Q: What surface of the target does this nanobody cover?

A: On the target, a bacterial EthD family reductase, it covers one face of a helix and the exposed edge of a neighboring strand, mostly with its CDR3 loop. All structures and binding effects here are computed, not measured, and may be mistaken.

Q: The target sequence is: SGAEPTIVLNVLYNEPSDPDAFERYYAETHLPLVDKIAGISRAVLTKGLPGPDGSKPPFYRTAQIFFADAAQMAASMGSPEGAAA

The starting nanobody is: QVQLVESGGGSVQAGGSLRLSCAASGSTSRIRTYAWFRQAPGKGREGVAVIADGRAYADAVKGRFTISQDNAKNTLYLQMNSLKPEDTAMYYCAAARYVLINDIPYRARFYTYWGQGTQVTVSS

Here is the predicted structure of the unmutated complex.
């Protein structure tokens, strides 16, 4: 990790009832809204994989959204663009 | 704005090799992920290879294709070895502002910027 980002928002998604529908919403609606949020320094989007024994991952998807500091996170997430996401 | 322009496509016999290039220009500093996609006639676009923090490949091309980029990260390459007729497709360069993990092959909807494509034809 670099010294620049100091605050990470972790977003955790449980397994959806319809994964194909969730993936369409995520890519076509959710992420375009996230793209409009000013102040995000980095976003890491992770798809959970089954464990070696085939067990389901603890989360279906996670996201780590990086901000310079807590004030930036509050401004970004409190903006109209942040609220819409 | 980011512009992506592919080159290096062509016709080759099975077992041959091709190297595709993708020149990126414009506001490239915010790009976190580059990928190659391909689309065969009558099929959807499918992800082939991705480079972000690391490299990842679709199962169908593992061991045969290598994604790379130069030190300036303005040119993306796809080295394609041991080509098969099923590799015949239009190949597209794509870019996204996120780091994408475990999404292999990546869905096309995650990518914001796209090239116009370069045709690869592999004859038996």

Numbering runs sequentially along each chain, with no antibody scheme. What does methionine in place of the nanobody's Leu100 do?

A: Leu100, in CDR3, rests against Leu45 on the target's strand. Predicted binding is unchanged. Methionine only grazes Leu45, and the working design, the best so far, stays the starting one.

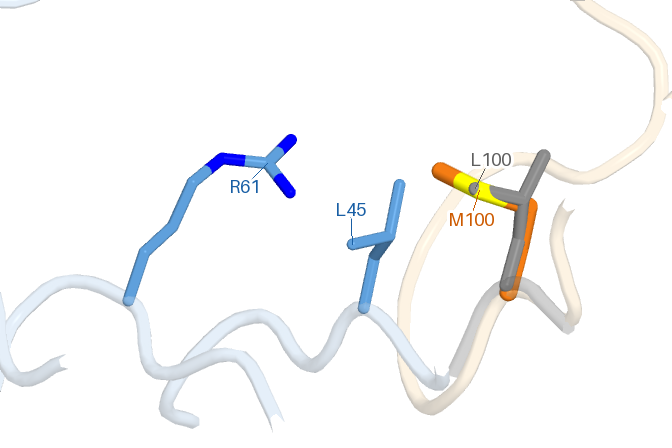
Methionine in place of Leu100 near target Leu45 and Arg61, with the old side chain gray, the new orange and target residues blue. The close-ups each come from a single predicted structure, whose polar contacts are dashed; the text counts only contacts that most of the models share.

Q: What about tyrosine in place of Asp53, together with aspartate in place of Asn102?

A: Asp53, in CDR2, forms a salt bridge with target Arg42. Asn102, in CDR3, hydrogen-bonds to the backbone of target Lys47 and touches Leu49. This candidate is predicted to bind more weakly. No reliable complex emerges, and neither mutation can be blamed alone.

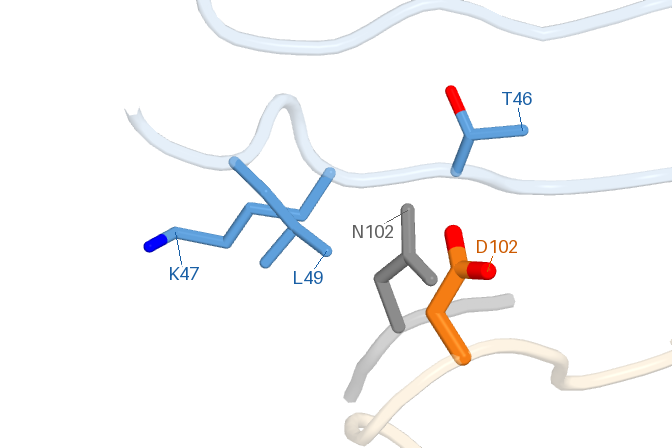
Aspartate in place of Asn102, beside target Thr46, Lys47 and Leu49.

Q: Threonine in place of Ala56?

A: This CDR2 alanine has no lasting contact with the target. Predicted binding is reduced. The nanobody's placement becomes uncertain, which the contacts don't explain.

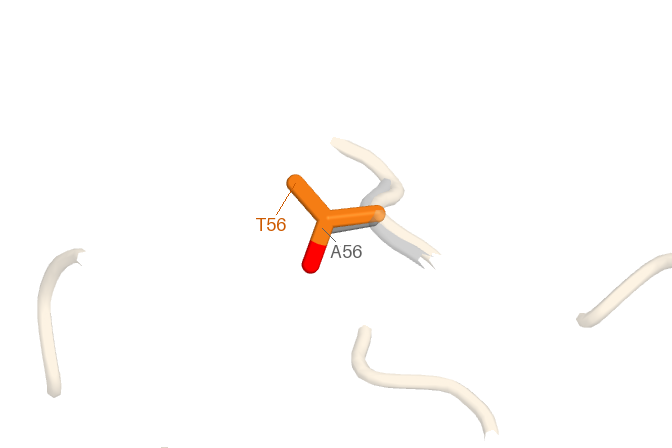
Threonine in place of Ala56, laid onto the earlier pose, with no target residue close enough to draw.

Q: Alanine in place of Arg109, along with tyrosine in place of Phe110?

A: Both face the target's helix from CDR3: Arg109 lies against Arg24 and pairs with Glu28, while Phe110 covers Tyr26, Ala27 and Leu31. Predicted binding is improved, and both mutations enter the working design. Ala109 just brushes Ala27. Tyr110 keeps the ring contacts and adds hydrogen bonds to target Glu23 and Arg61. Those bonds, or shedding a long side chain, may help, but the effects can't be separated.

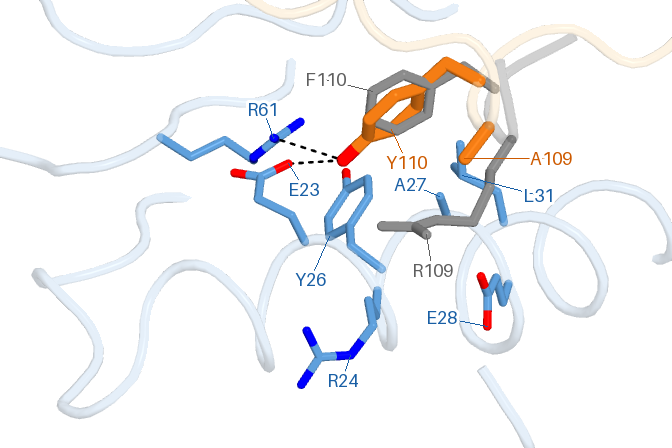
Alanine in place of Arg109 and tyrosine in place of Phe110, with target Glu23, Arg24, Tyr26, Ala27, Glu28, Leu31 and Arg61.

Q: Valine in place of Ile101?

A: This CDR3 residue touches target Val44 and Thr46, and its backbone bonds to Leu45. The mutation leaves predicted binding unchanged. Valine loses Val44 but keeps Thr46 and the backbone bond, which probably matters more.

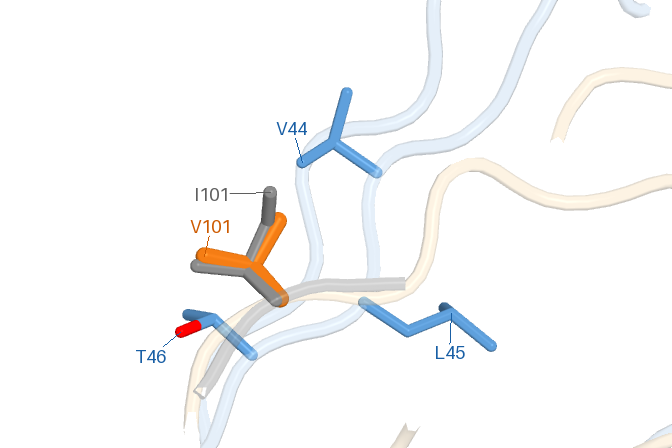
Valine in place of Ile101, along target Val44, Leu45 and Thr46.

Q: Alanine in place of Arg32?

A: Arg32, in CDR1, only skims target Ser41 and Arg42 in the working design. Predicted binding stays about the same. Alanine loses those contacts, suggesting they contribute little.

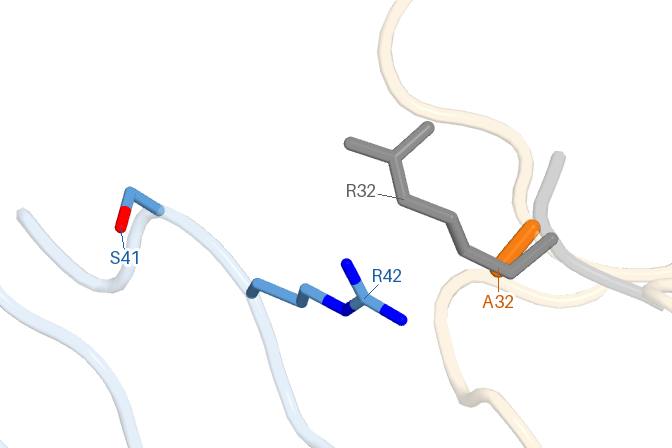
Alanine in place of Arg32, near target Ser41 and Arg42.

Q: Serine in place of Asp53?

A: The aspartate still pairs with target Arg42. Predicted binding is unchanged. Serine makes no persistent contact, so this salt bridge seems dispensable, and its loss alone is unlikely to explain the earlier double mutation's result.

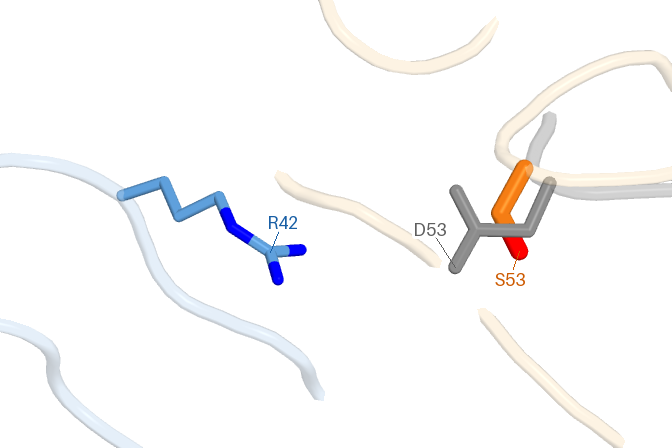
Serine in place of Asp53, near target Arg42.

Q: Tryptophan in place of Tyr98?

A: Tyr98, in CDR3, sits between the target's helix and strand, touching Leu31, Asp35, Ala43 and Leu45 and hydrogen-bonding to Asp35. The candidate is predicted to bind more tightly and becomes the working design. Tryptophan gives up that hydrogen bond but also reaches Val34, so its larger ring probably fills this mostly hydrophobic groove better. The nanobody's Arg97 also gains bonds to the target backbone at Asp35 and Ile40.

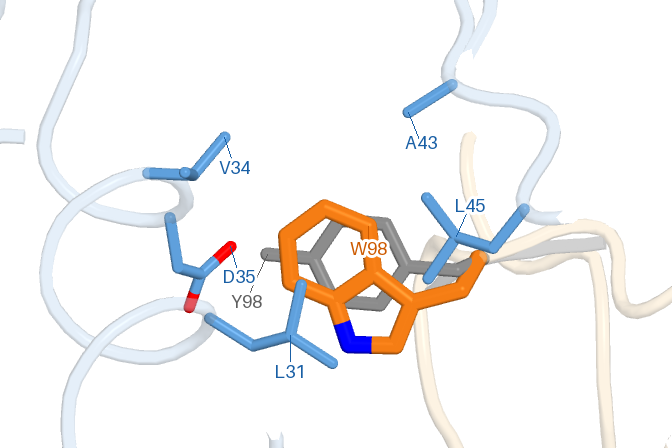
Tryptophan in place of Tyr98, among target Leu31, Val34, Asp35, Ala43 and Leu45.

Q: Tyrosine in place of Ala109?

A: The alanine now nestles against target Ala27 and Glu28. Predicted binding is sharply reduced. No dependable pose is found, perhaps because a rigid ring cannot fit so close to the helix, whereas the original arginine could bend aside.

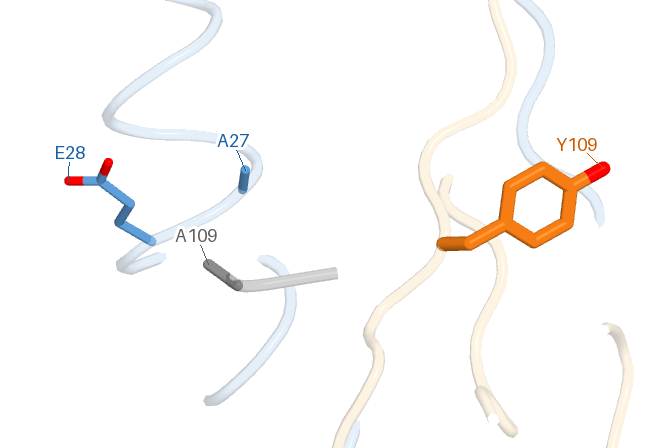
Tyrosine in place of Ala109, laid onto the earlier pose beside target Ala27 and Glu28.

Q: Leucine in place of Ile101?

A: Here isoleucine touches target Thr46 and makes backbone bonds to Leu45 and Lys47. Predicted binding is again unchanged, so isoleucine stays. Leucine touches Val44 and Thr46 and keeps the Leu45 bond, though not the Lys47 one. The position appears tolerant of different aliphatic shapes.

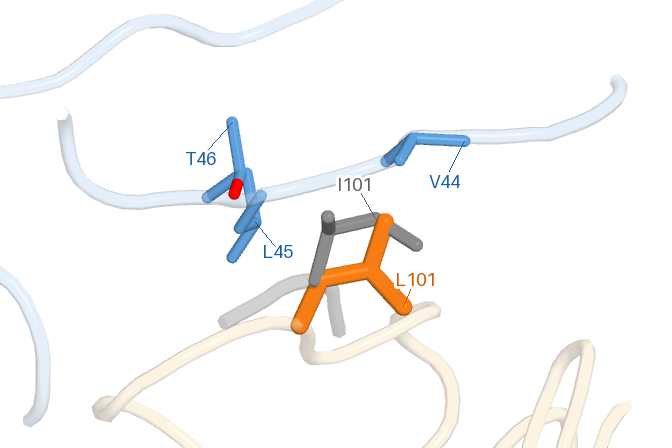
Leucine in place of Ile101, along target Val44, Leu45 and Thr46.

Q: Threonine in place of Asn102?

A: Asn102 bonds to the backbone of target Lys47 and lies against Lys47 and Leu49. Weaker binding is predicted. Threonine keeps the bond and Leu49 but stops packing against Lys47, and the nanobody's Asp103 switches its salt bridge from Arg61 to Lys47. Branching near the backbone may shift the loop.

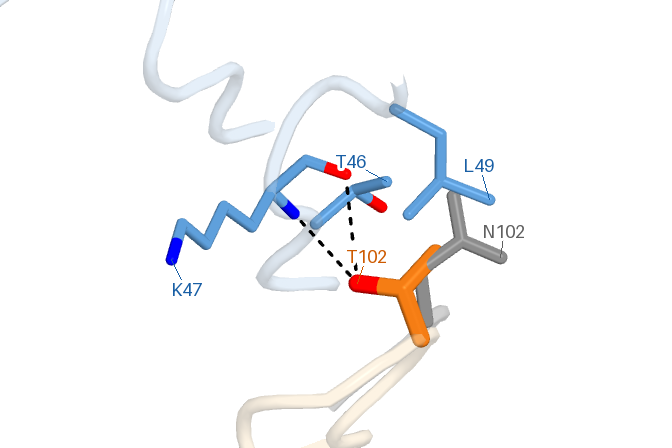
Threonine in place of Asn102, beside target Thr46, Lys47 and Leu49.

Q: Phenylalanine in place of Trp98?

A: Trp98 spans the target groove from Leu31, Val34 and Asp35 to Ala43 and Leu45. With phenylalanine, predicted binding is reduced. Like tyrosine, it misses Val34, which suggests that ring size counts here.

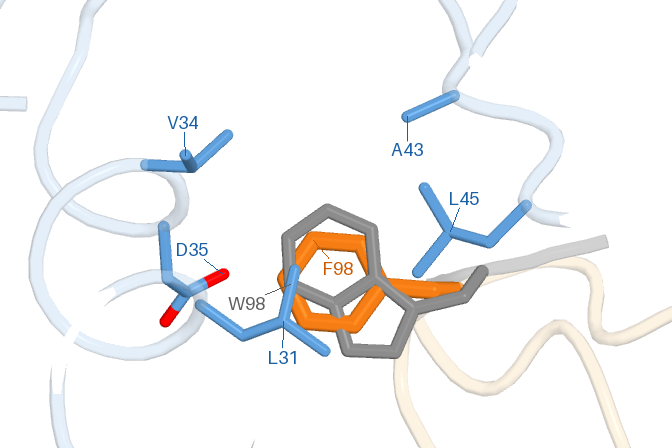
Phenylalanine in place of Trp98, among target Leu31, Val34, Asp35, Ala43 and Leu45.

Q: Isoleucine in place of Thr112?

A: Thr112, late in CDR3, hydrogen-bonds to target Asp35. This candidate is predicted to bind more weakly. Isoleucine has no hydroxyl and makes no regular contact, so the missing bond is a likely cause.

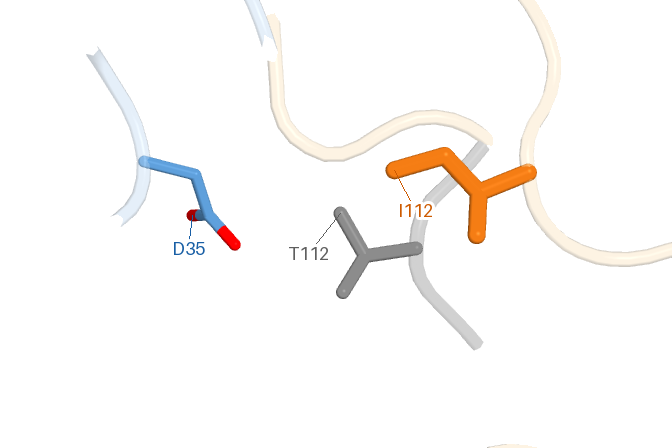
Isoleucine in place of Thr112, near target Asp35.

Q: And aspartate in place of Thr112?

A: Threonine's bond to Asp35 is again at stake. Predicted binding is reduced. Aspartate also loses touch with the target and would bring like charges together. Both replacements point to a need for a hydrogen-bond donor.

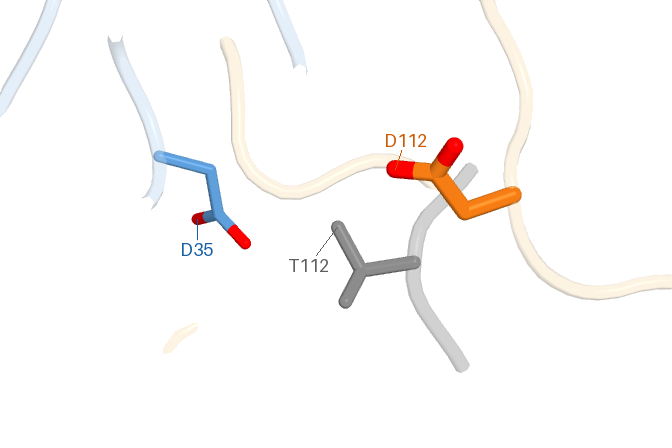
Aspartate in place of Thr112, near target Asp35.

Q: Glutamate in place of Val99?

A: Val99, in CDR3, touches target Val44, and its backbone pairs with Ala43 and Leu45. The mutation improves predicted binding and joins the working design. Glutamate preserves all those contacts, lies along target Arg42 and forms a salt bridge with it. The charge pair may count for more here than at Asp53 because backbone pairing holds it in position.

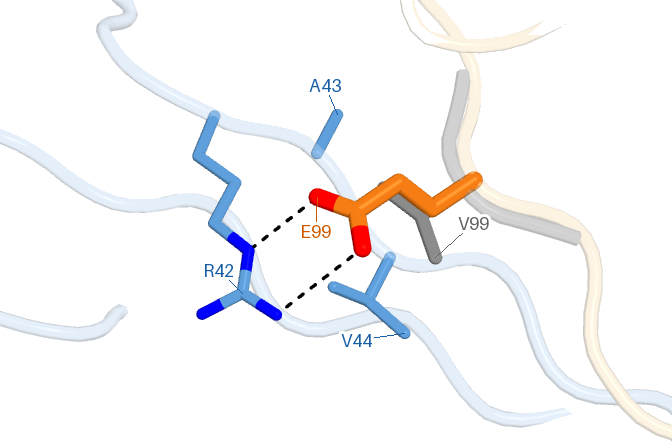
Glutamate in place of Val99, with target Arg42, Ala43 and Val44.

Q: Phenylalanine in place of Leu100?

A: Leu100 still leans on target Leu45. Tighter binding is predicted, and the mutation is kept. Phenylalanine has the same partner, so the contacts don't explain the gain, though a broad ring may cover Leu45 better than leucine or methionine.

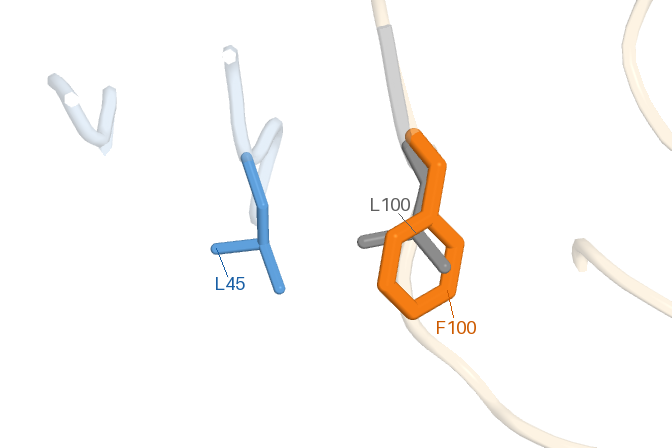
Phenylalanine in place of Leu100, against target Leu45.

Q: Which design is best overall?

A: That last candidate, carrying Trp98, Glu99, Phe100, Ala109 and Tyr110. Its predicted binding is greatly improved over the start, and its modelled interface is confident.

Its sequence is: QVQLVESGGGSVQAGGSLRLSCAASGSTSRIRTYAWFRQAPGKGREGVAVIADGRAYADAVKGRFTISQDNAKNTLYLQMNSLKPEDTAMYYCAAARWEFINDIPYRAAYYTYWGQGTQVTVSS

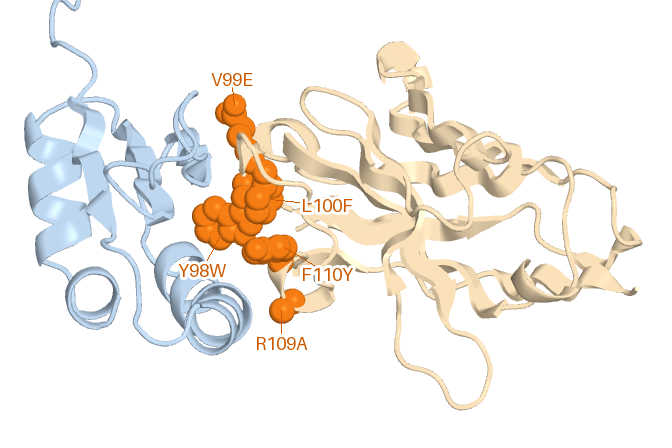
The whole final complex, with the target pale blue, the nanobody pale orange and side chains that differ from the start as orange spheres.

Q: What does this target want from a binder?

A: The predictions favor a CDR3 whose backbone, at positions 99 to 102, pairs with the target's strand from Ala43 to Lys47. Along it, they favor glutamate at 99 for Arg42, phenylalanine at 100 over Leu45, an aliphatic residue at 101 and asparagine at 102. Tryptophan at 98 fills the groove between strand and helix, and threonine at 112 bonds to Asp35.

Against the helix, they favor alanine at 109 with tyrosine at 110, supported only as a pair. In the final model that tyrosine rests on Ala27 and Leu31 without its earlier hydrogen bonds. The nanobody's Arg32 and Asp53 appear expendable.

The predictions argue against a bulky ring at 109 most of all, and also against a smaller ring at 98, losing the hydroxyl at 112, threonine at 102 or 56, and tyrosine at 53 combined with aspartate at 102.